Side-chain swaps in a minibinder against a KTSC domain containing protein

The target was a KTSC domain containing protein, with this sequence: MAHYAYLQNQIVVDIIVGKDENELIDGLDPETYYAIGTPYTVKRTSYNGRIRYNYAGIGYVYDSIRDAFIPPKCHDEAVIDEATCRWTCANSDHDVVFPE

The starting minibinder had this sequence: GLRVTMTARILDDGNIMVEFVIEIDDDDVSADEVMARVEKLAAKFKKKTGIDLEVSATEFLDEDGKKRFHVTARAKDGRPVFFSTRVR

Every structure and binding effect described here is a computational prediction, not a measurement.

Mutant 1. T72S removed a methyl group from a residue in the binder's fourth strand that had no steady contact with the target. Introducing it increased the predicted affinity, and the mutant became the parent sequence. The serine made no lasting contact either, so the contacts did not explain the gain.

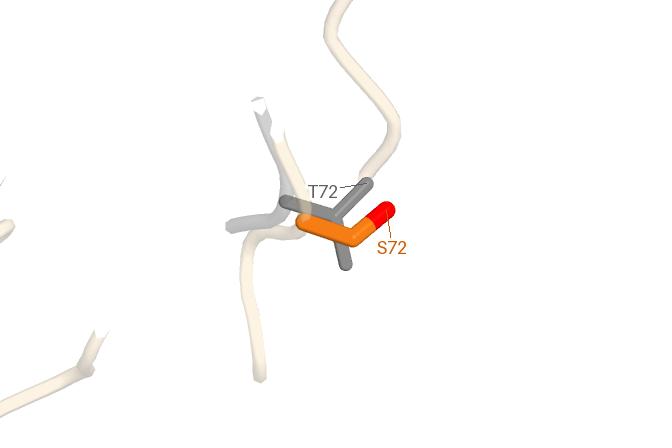
Close-up of T72S, with the old side chain in gray and the new one in orange; target residues, blue in these close-ups, are too distant to be drawn here. Only one of the repeated predictions is pictured each time, with dashes for its possible hydrogen bonds; a bond that most other predictions lack is treated as absent in the text.

Mutant 2. K48V+R68L replaced two long, basic residues: helix residue K48 had rested on target V96 and F98, and fourth-strand R68 on target Y47. In the modelled complex, this mutant bound less favorably than the parent sequence and was dropped. L68 still met Y47, but V48 reached only F98, and binder E63 lost some packing. Shorter side chains may have covered the surface less well, though neither swap was tested alone.

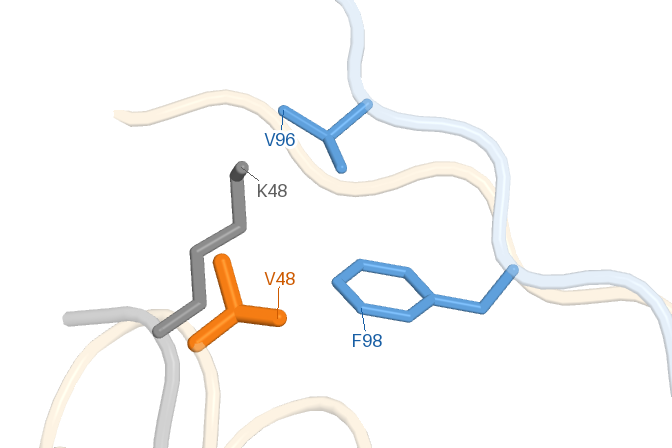
Close-up of K48V with target V96 and F98.

Mutant 3. E63D shortened a binder loop residue that had hydrogen-bonded to target S46 and N48 and to the backbone of Y47 and N48, while also lying against H3 and R50. Per the model, it probably lowered affinity sharply, and it was discarded. The complex no longer had a reliable predicted arrangement. Since aspartate keeps the charge, the hydrogen bonds likely depended on glutamate's extra reach.

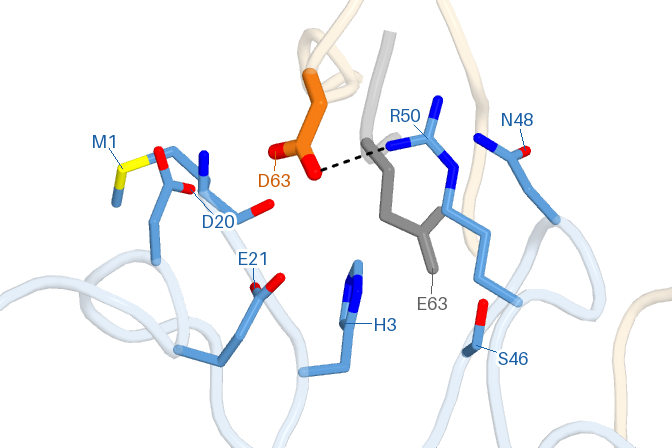
Close-up of E63D with target M1, H3, D20, E21, S46, N48 and R50.

Mutant 4. D64W changed the next loop residue, which had formed a hydrogen bond with target N48 and a salt bridge with target R50. The predicted change in binding was a large decrease, so the parent sequence stayed. The binder could not be placed with confidence. Tryptophan cannot form that salt bridge, and its bulk probably suited this polar site poorly.

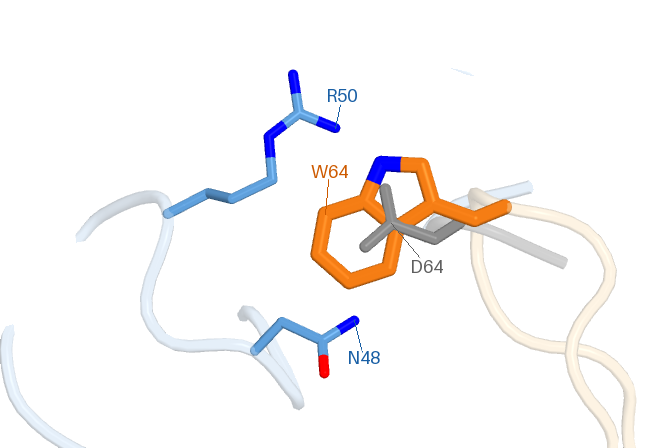
Close-up of D64W with target N48 and R50.

Mutant 5. L61W+D64E enlarged third-strand L61, which had packed against target M1 and hydrogen-bonded through its backbone to target H3, and lengthened D64, the partner of target N48 and R50. Introducing the pair greatly decreased the predicted affinity, and it was rejected. Again, no trustworthy binding geometry emerged. The tryptophan may have crowded the site, or the glutamate may have overshot its partners.

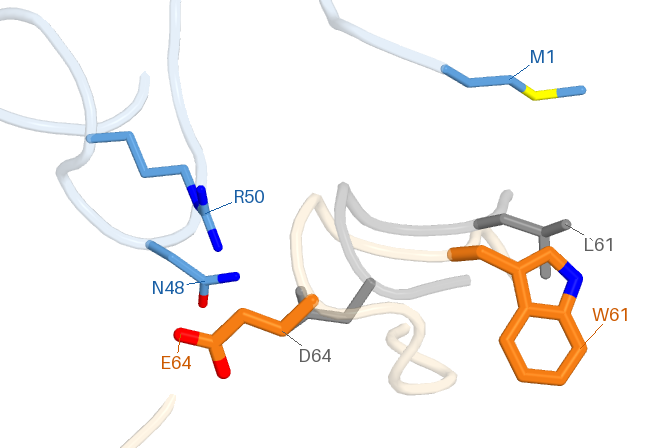
Close-up of L61W+D64E with target M1, N48 and R50.

Mutant 6. K44R altered a binder helix residue that had lain against target F98 and hydrogen-bonded to the backbone of target P99. In the modelled complex, the mutant bound about as favorably as the parent sequence, which was retained. Arginine preserved both interactions, probably because it too offers a long stem ending in a hydrogen-bond donor.

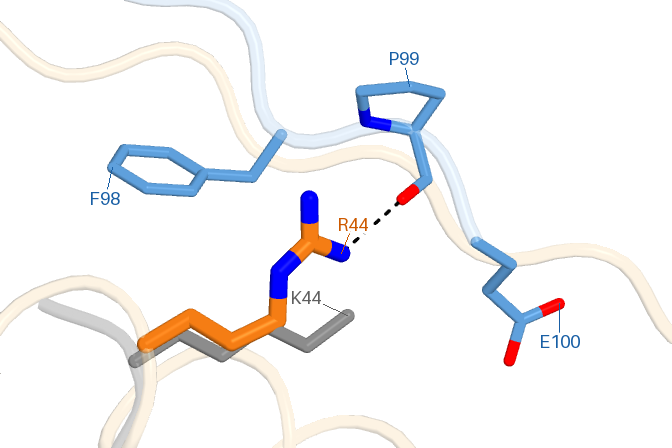
Close-up of K44R with target F98, P99 and E100.

Mutant 7. S84G removed a fifth-strand side chain that had packed against target Y60 and hydrogen-bonded to it. Per the model, this probably boosted affinity greatly, and the mutant became the parent sequence. The glycine only grazed target G57 and Y60, but binder L11 now met target P72, and binder F60 met target Y55. Removing the side chain may have let the binder's sheet settle closer, a benefit that would have outweighed the lost hydrogen bond.

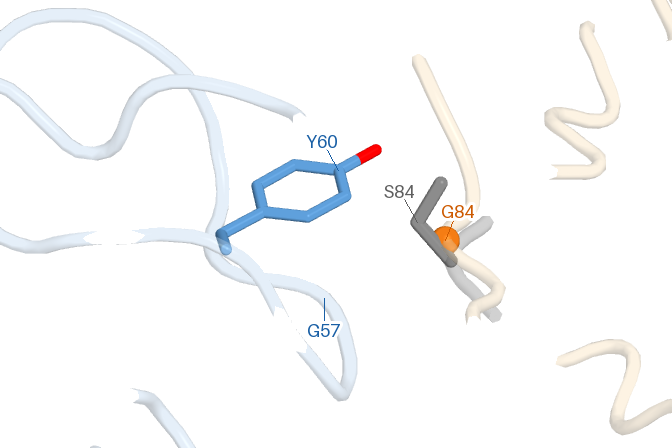
Close-up of S84G with target G57 and Y60.

Mutant 8. D12L+E19N removed two acidic groups from the binder. Loop residue D12 had shared a backbone hydrogen bond with target C74 and touched H75, close to the like-charged D76. Second-strand E19 had hydrogen-bonded to target Y60 and formed a salt bridge with target R86. The predicted change in binding was a steep fall, and the pair was dropped. No dependable placement was found. Losing the salt bridge may have outweighed any relief of repulsion near D76, but the leucine could also have been responsible.

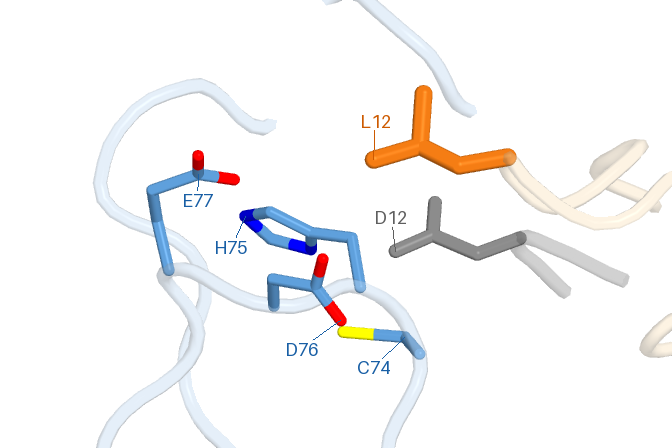
Close-up of D12L with target C74, H75, D76 and E77.

Mutant 9. I10T put a smaller, polar residue at a first-strand position that had only brushed target H94. Introducing it decreased the predicted affinity, so it was not kept. Threonine's contact was equally faint. Elsewhere, binder V4 and F60 lost packing on target E100 and Y55, respectively, while binder T5 and D62 gained contacts. The effect was probably indirect, perhaps through the binder's own packing.

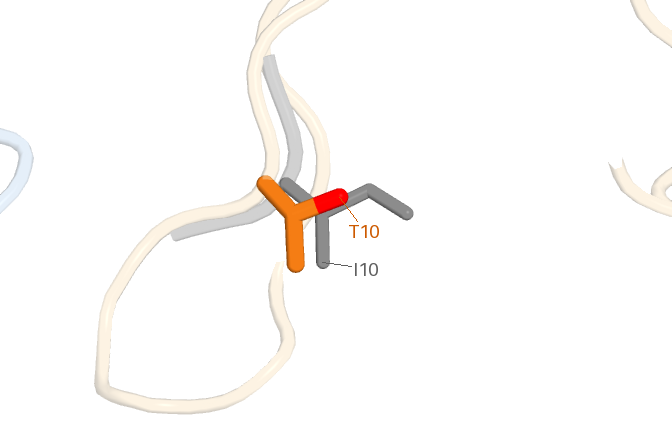
Close-up of I10T, with no target residue near enough to be drawn.

Mutant 10. L61T shrank the binder leucine that had rested on target M1 and made a backbone hydrogen bond to target H3. In the modelled complex, the mutant bound less favorably than the parent sequence and was set aside. Threonine scarcely reached M1, the bond to H3 disappeared, and binder F60 left target Y55. Leucine's size and nonpolar surface seemed to suit this spot better.

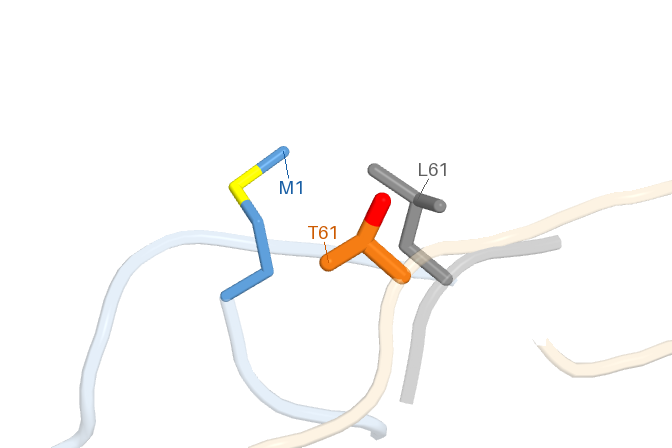
Close-up of L61T with target M1.

Mutant 11. M17F+F83Y changed second-strand M17, which had packed against target Y60 and P72, and fifth-strand F83, which had packed against target I58 and paired with its backbone. Per the model, the pair probably boosted affinity, and both swaps entered the parent sequence. F17 kept the methionine's partners and added target P71, while Y83 repeated the phenylalanine's contacts. An aromatic ring stacks well against prolines, which offers a plausible reason, but neither swap could be credited separately.

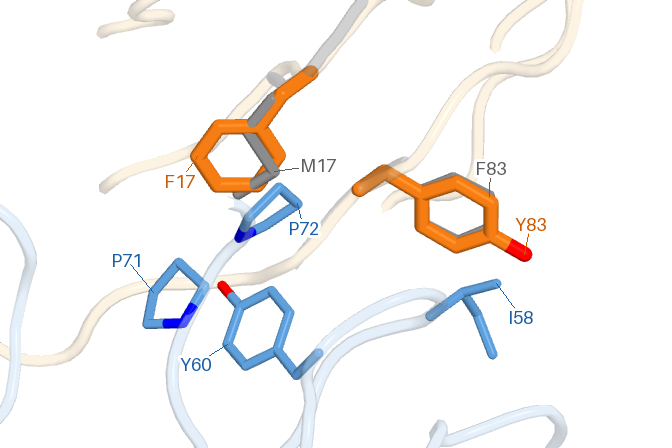
Close-up of M17F+F83Y with target I58, Y60, P71 and P72.

Mutant 12. A8D added a charge to the first strand, where the binder's alanine had paired with the backbone of target V96 and touched target F98. The predicted change in binding was a large decrease, and the swap was rejected. Aspartate kept these interactions, although distant binder L61 lost its hold on target M1 and H3, and other contacts shifted. Placing a carboxylate against a hydrophobic patch probably cost it favorable contact with water.

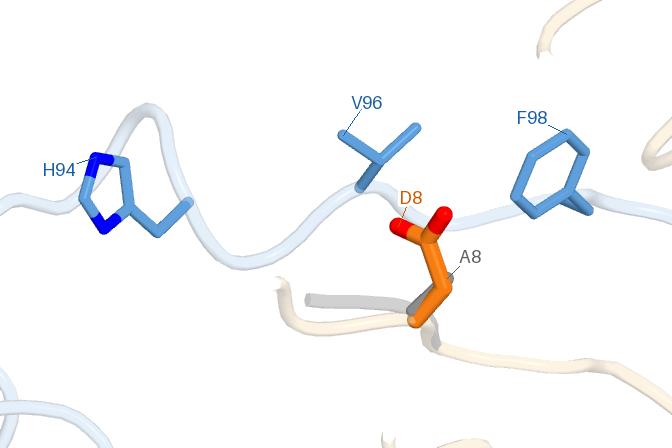
Close-up of A8D with target H94, V96 and F98.

Mutant 13. L11P+E63F replaced first-strand L11, which had packed against target P72, and E63, which had hydrogen-bonded to the target's S46 to N48 stretch. Introducing the pair decreased the predicted affinity, so the parent sequence stood. The proline made no steady target contact, and F63 lay against target E21, N48 and I51 without the glutamate's hydrogen bonds. That loss could have mattered, as could proline's tendency to disrupt strands.

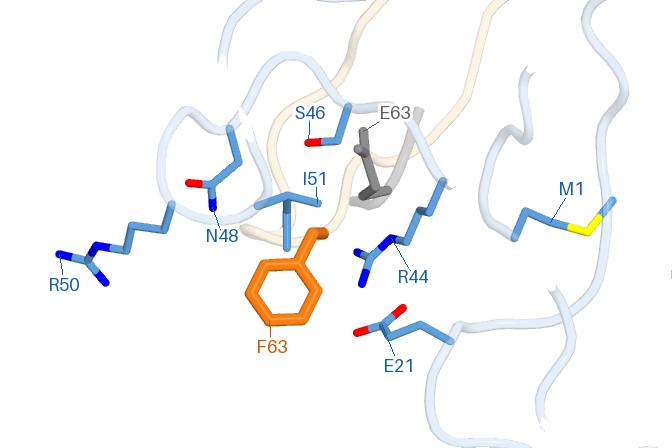
Close-up of E63F with target M1, E21, R44, S46, N48, R50 and I51.

Mutant 14. H70T replaced a fourth-strand histidine that had both packed against target Y55 and hydrogen-bonded to it. In the modelled complex, this mutant bound less favorably than the parent sequence and was dropped. Threonine touched target Y47 and Y55 but made no hydrogen bond, probably for lack of reach. Binder F60 and L61 also lost contacts, and new salt bridges from binder E63 to target R44 and R50 apparently did not compensate.

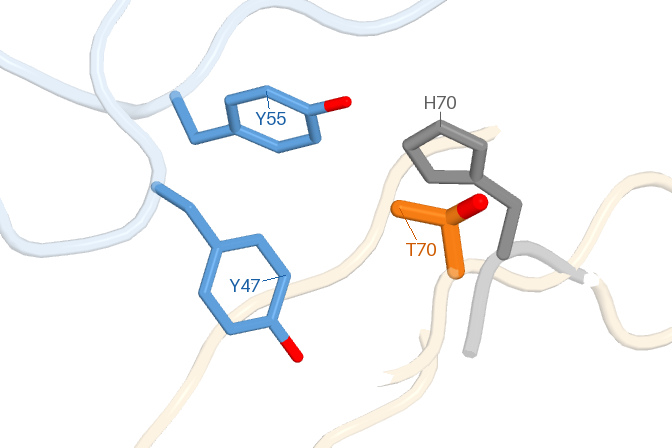
Close-up of H70T with target Y47 and Y55.

Mutant 15. F82M exchanged a fifth-strand ring that had covered target I58, G59 and P72 for a flexible side chain. Per the model, it probably did little to alter affinity, and it was not carried forward. Methionine covered the same residues, suggesting that nonpolar bulk mattered more here than aromatic character.

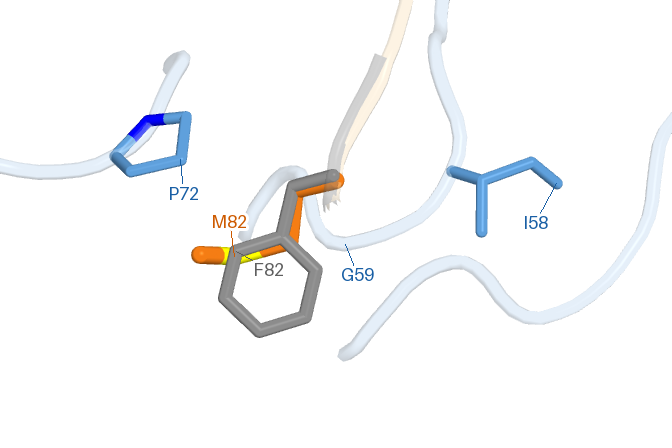
Close-up of F82M with target I58, G59 and P72.

Mutant 16. K44R+T49L changed two binder helix residues: K44 had engaged target F98 and P99, whereas T49 had no steady target contact. The predicted change in binding was a decrease, and the pair was discarded. Arginine again kept the lysine's interactions and L49 stayed clear of the target, while distant binder F60 and L61 lost contacts. K44R alone had been neutral in an earlier parent sequence, so T49L was the likelier cause, though the local contacts did not show why.

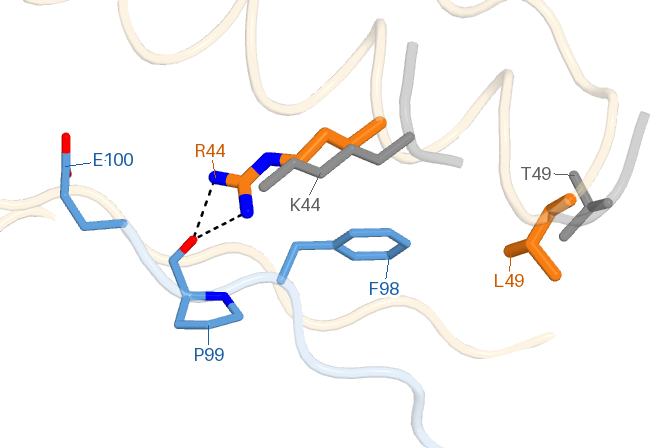
Close-up of K44R+T49L with target F98, P99 and E100.

Mutant 17. V4I slightly enlarged a first-strand residue that had hydrogen-bonded through its backbone to target E100. Introducing it left the predicted affinity essentially unchanged, and the parent sequence was kept. Isoleucine retained some of that bonding and added packing against E100. An interaction made mainly by the backbone probably left room for either branched side chain.

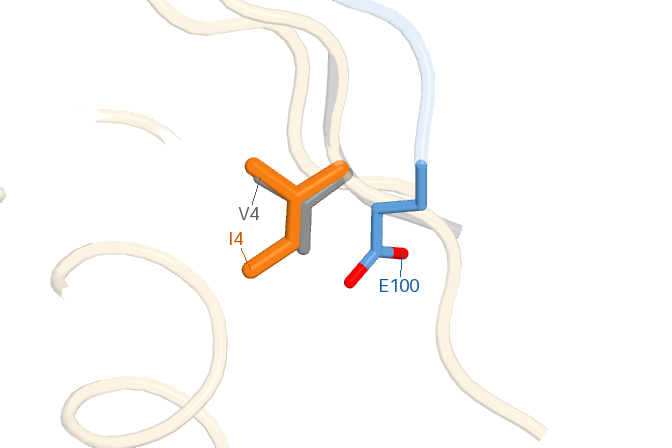
Close-up of V4I with target E100.

The best design overall was mutant 11, which carried M17F+T72S+F83Y+S84G and was predicted to bind far better than the starting minibinder, with a confidently modelled interface.

Its sequence was: GLRVTMTARILDDGNIFVEFVIEIDDDDVSADEVMARVEKLAAKFKKKTGIDLEVSATEFLDEDGKKRFHVSARAKDGRPVFYGTRVR

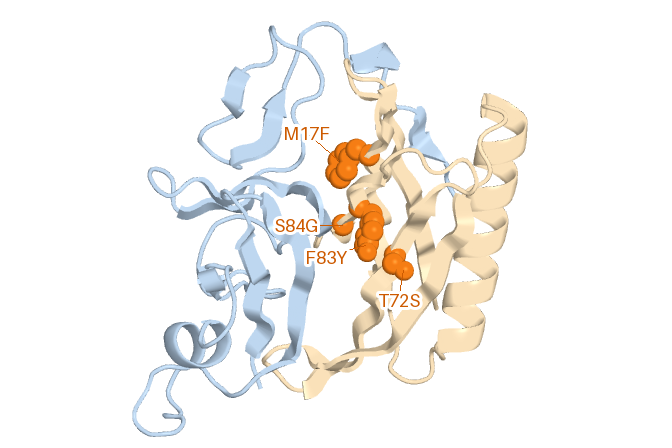
The whole final complex, with the target in pale blue, the binder in pale orange and the side chains that differ from the start as orange spheres.

For this target, the predictions favored backbone pairing of binder positions 4, 6 and 8 with target E100, F98 and V96, and of position 83 with target I58. Around target F98, they favored an uncharged alanine at 8, amid the nonpolar M6, L41 and F45 and the stems of K44 and K48. Near target Y60, P71 and P72, they favored glycine at binder position 84, a sizeable nonpolar residue at 82, and F17 together with Y83.

The target's S46 to R50 loop was best served in the models by glutamate at binder position 63 and aspartate at 64. Binder L61 suited target M1, H70 suited target Y55, and the final design kept the salt bridge from binder E19 to target R86.

Conservative swaps were tolerated at binder positions 4, 44 and 82. The predictions argued against a negative charge at 8, shortening E63, tryptophan at 64, and threonine at 10, 61 or 70. They also disfavored the pairs that removed both acids at 12 and 19 or shortened both basic residues at 48 and 68.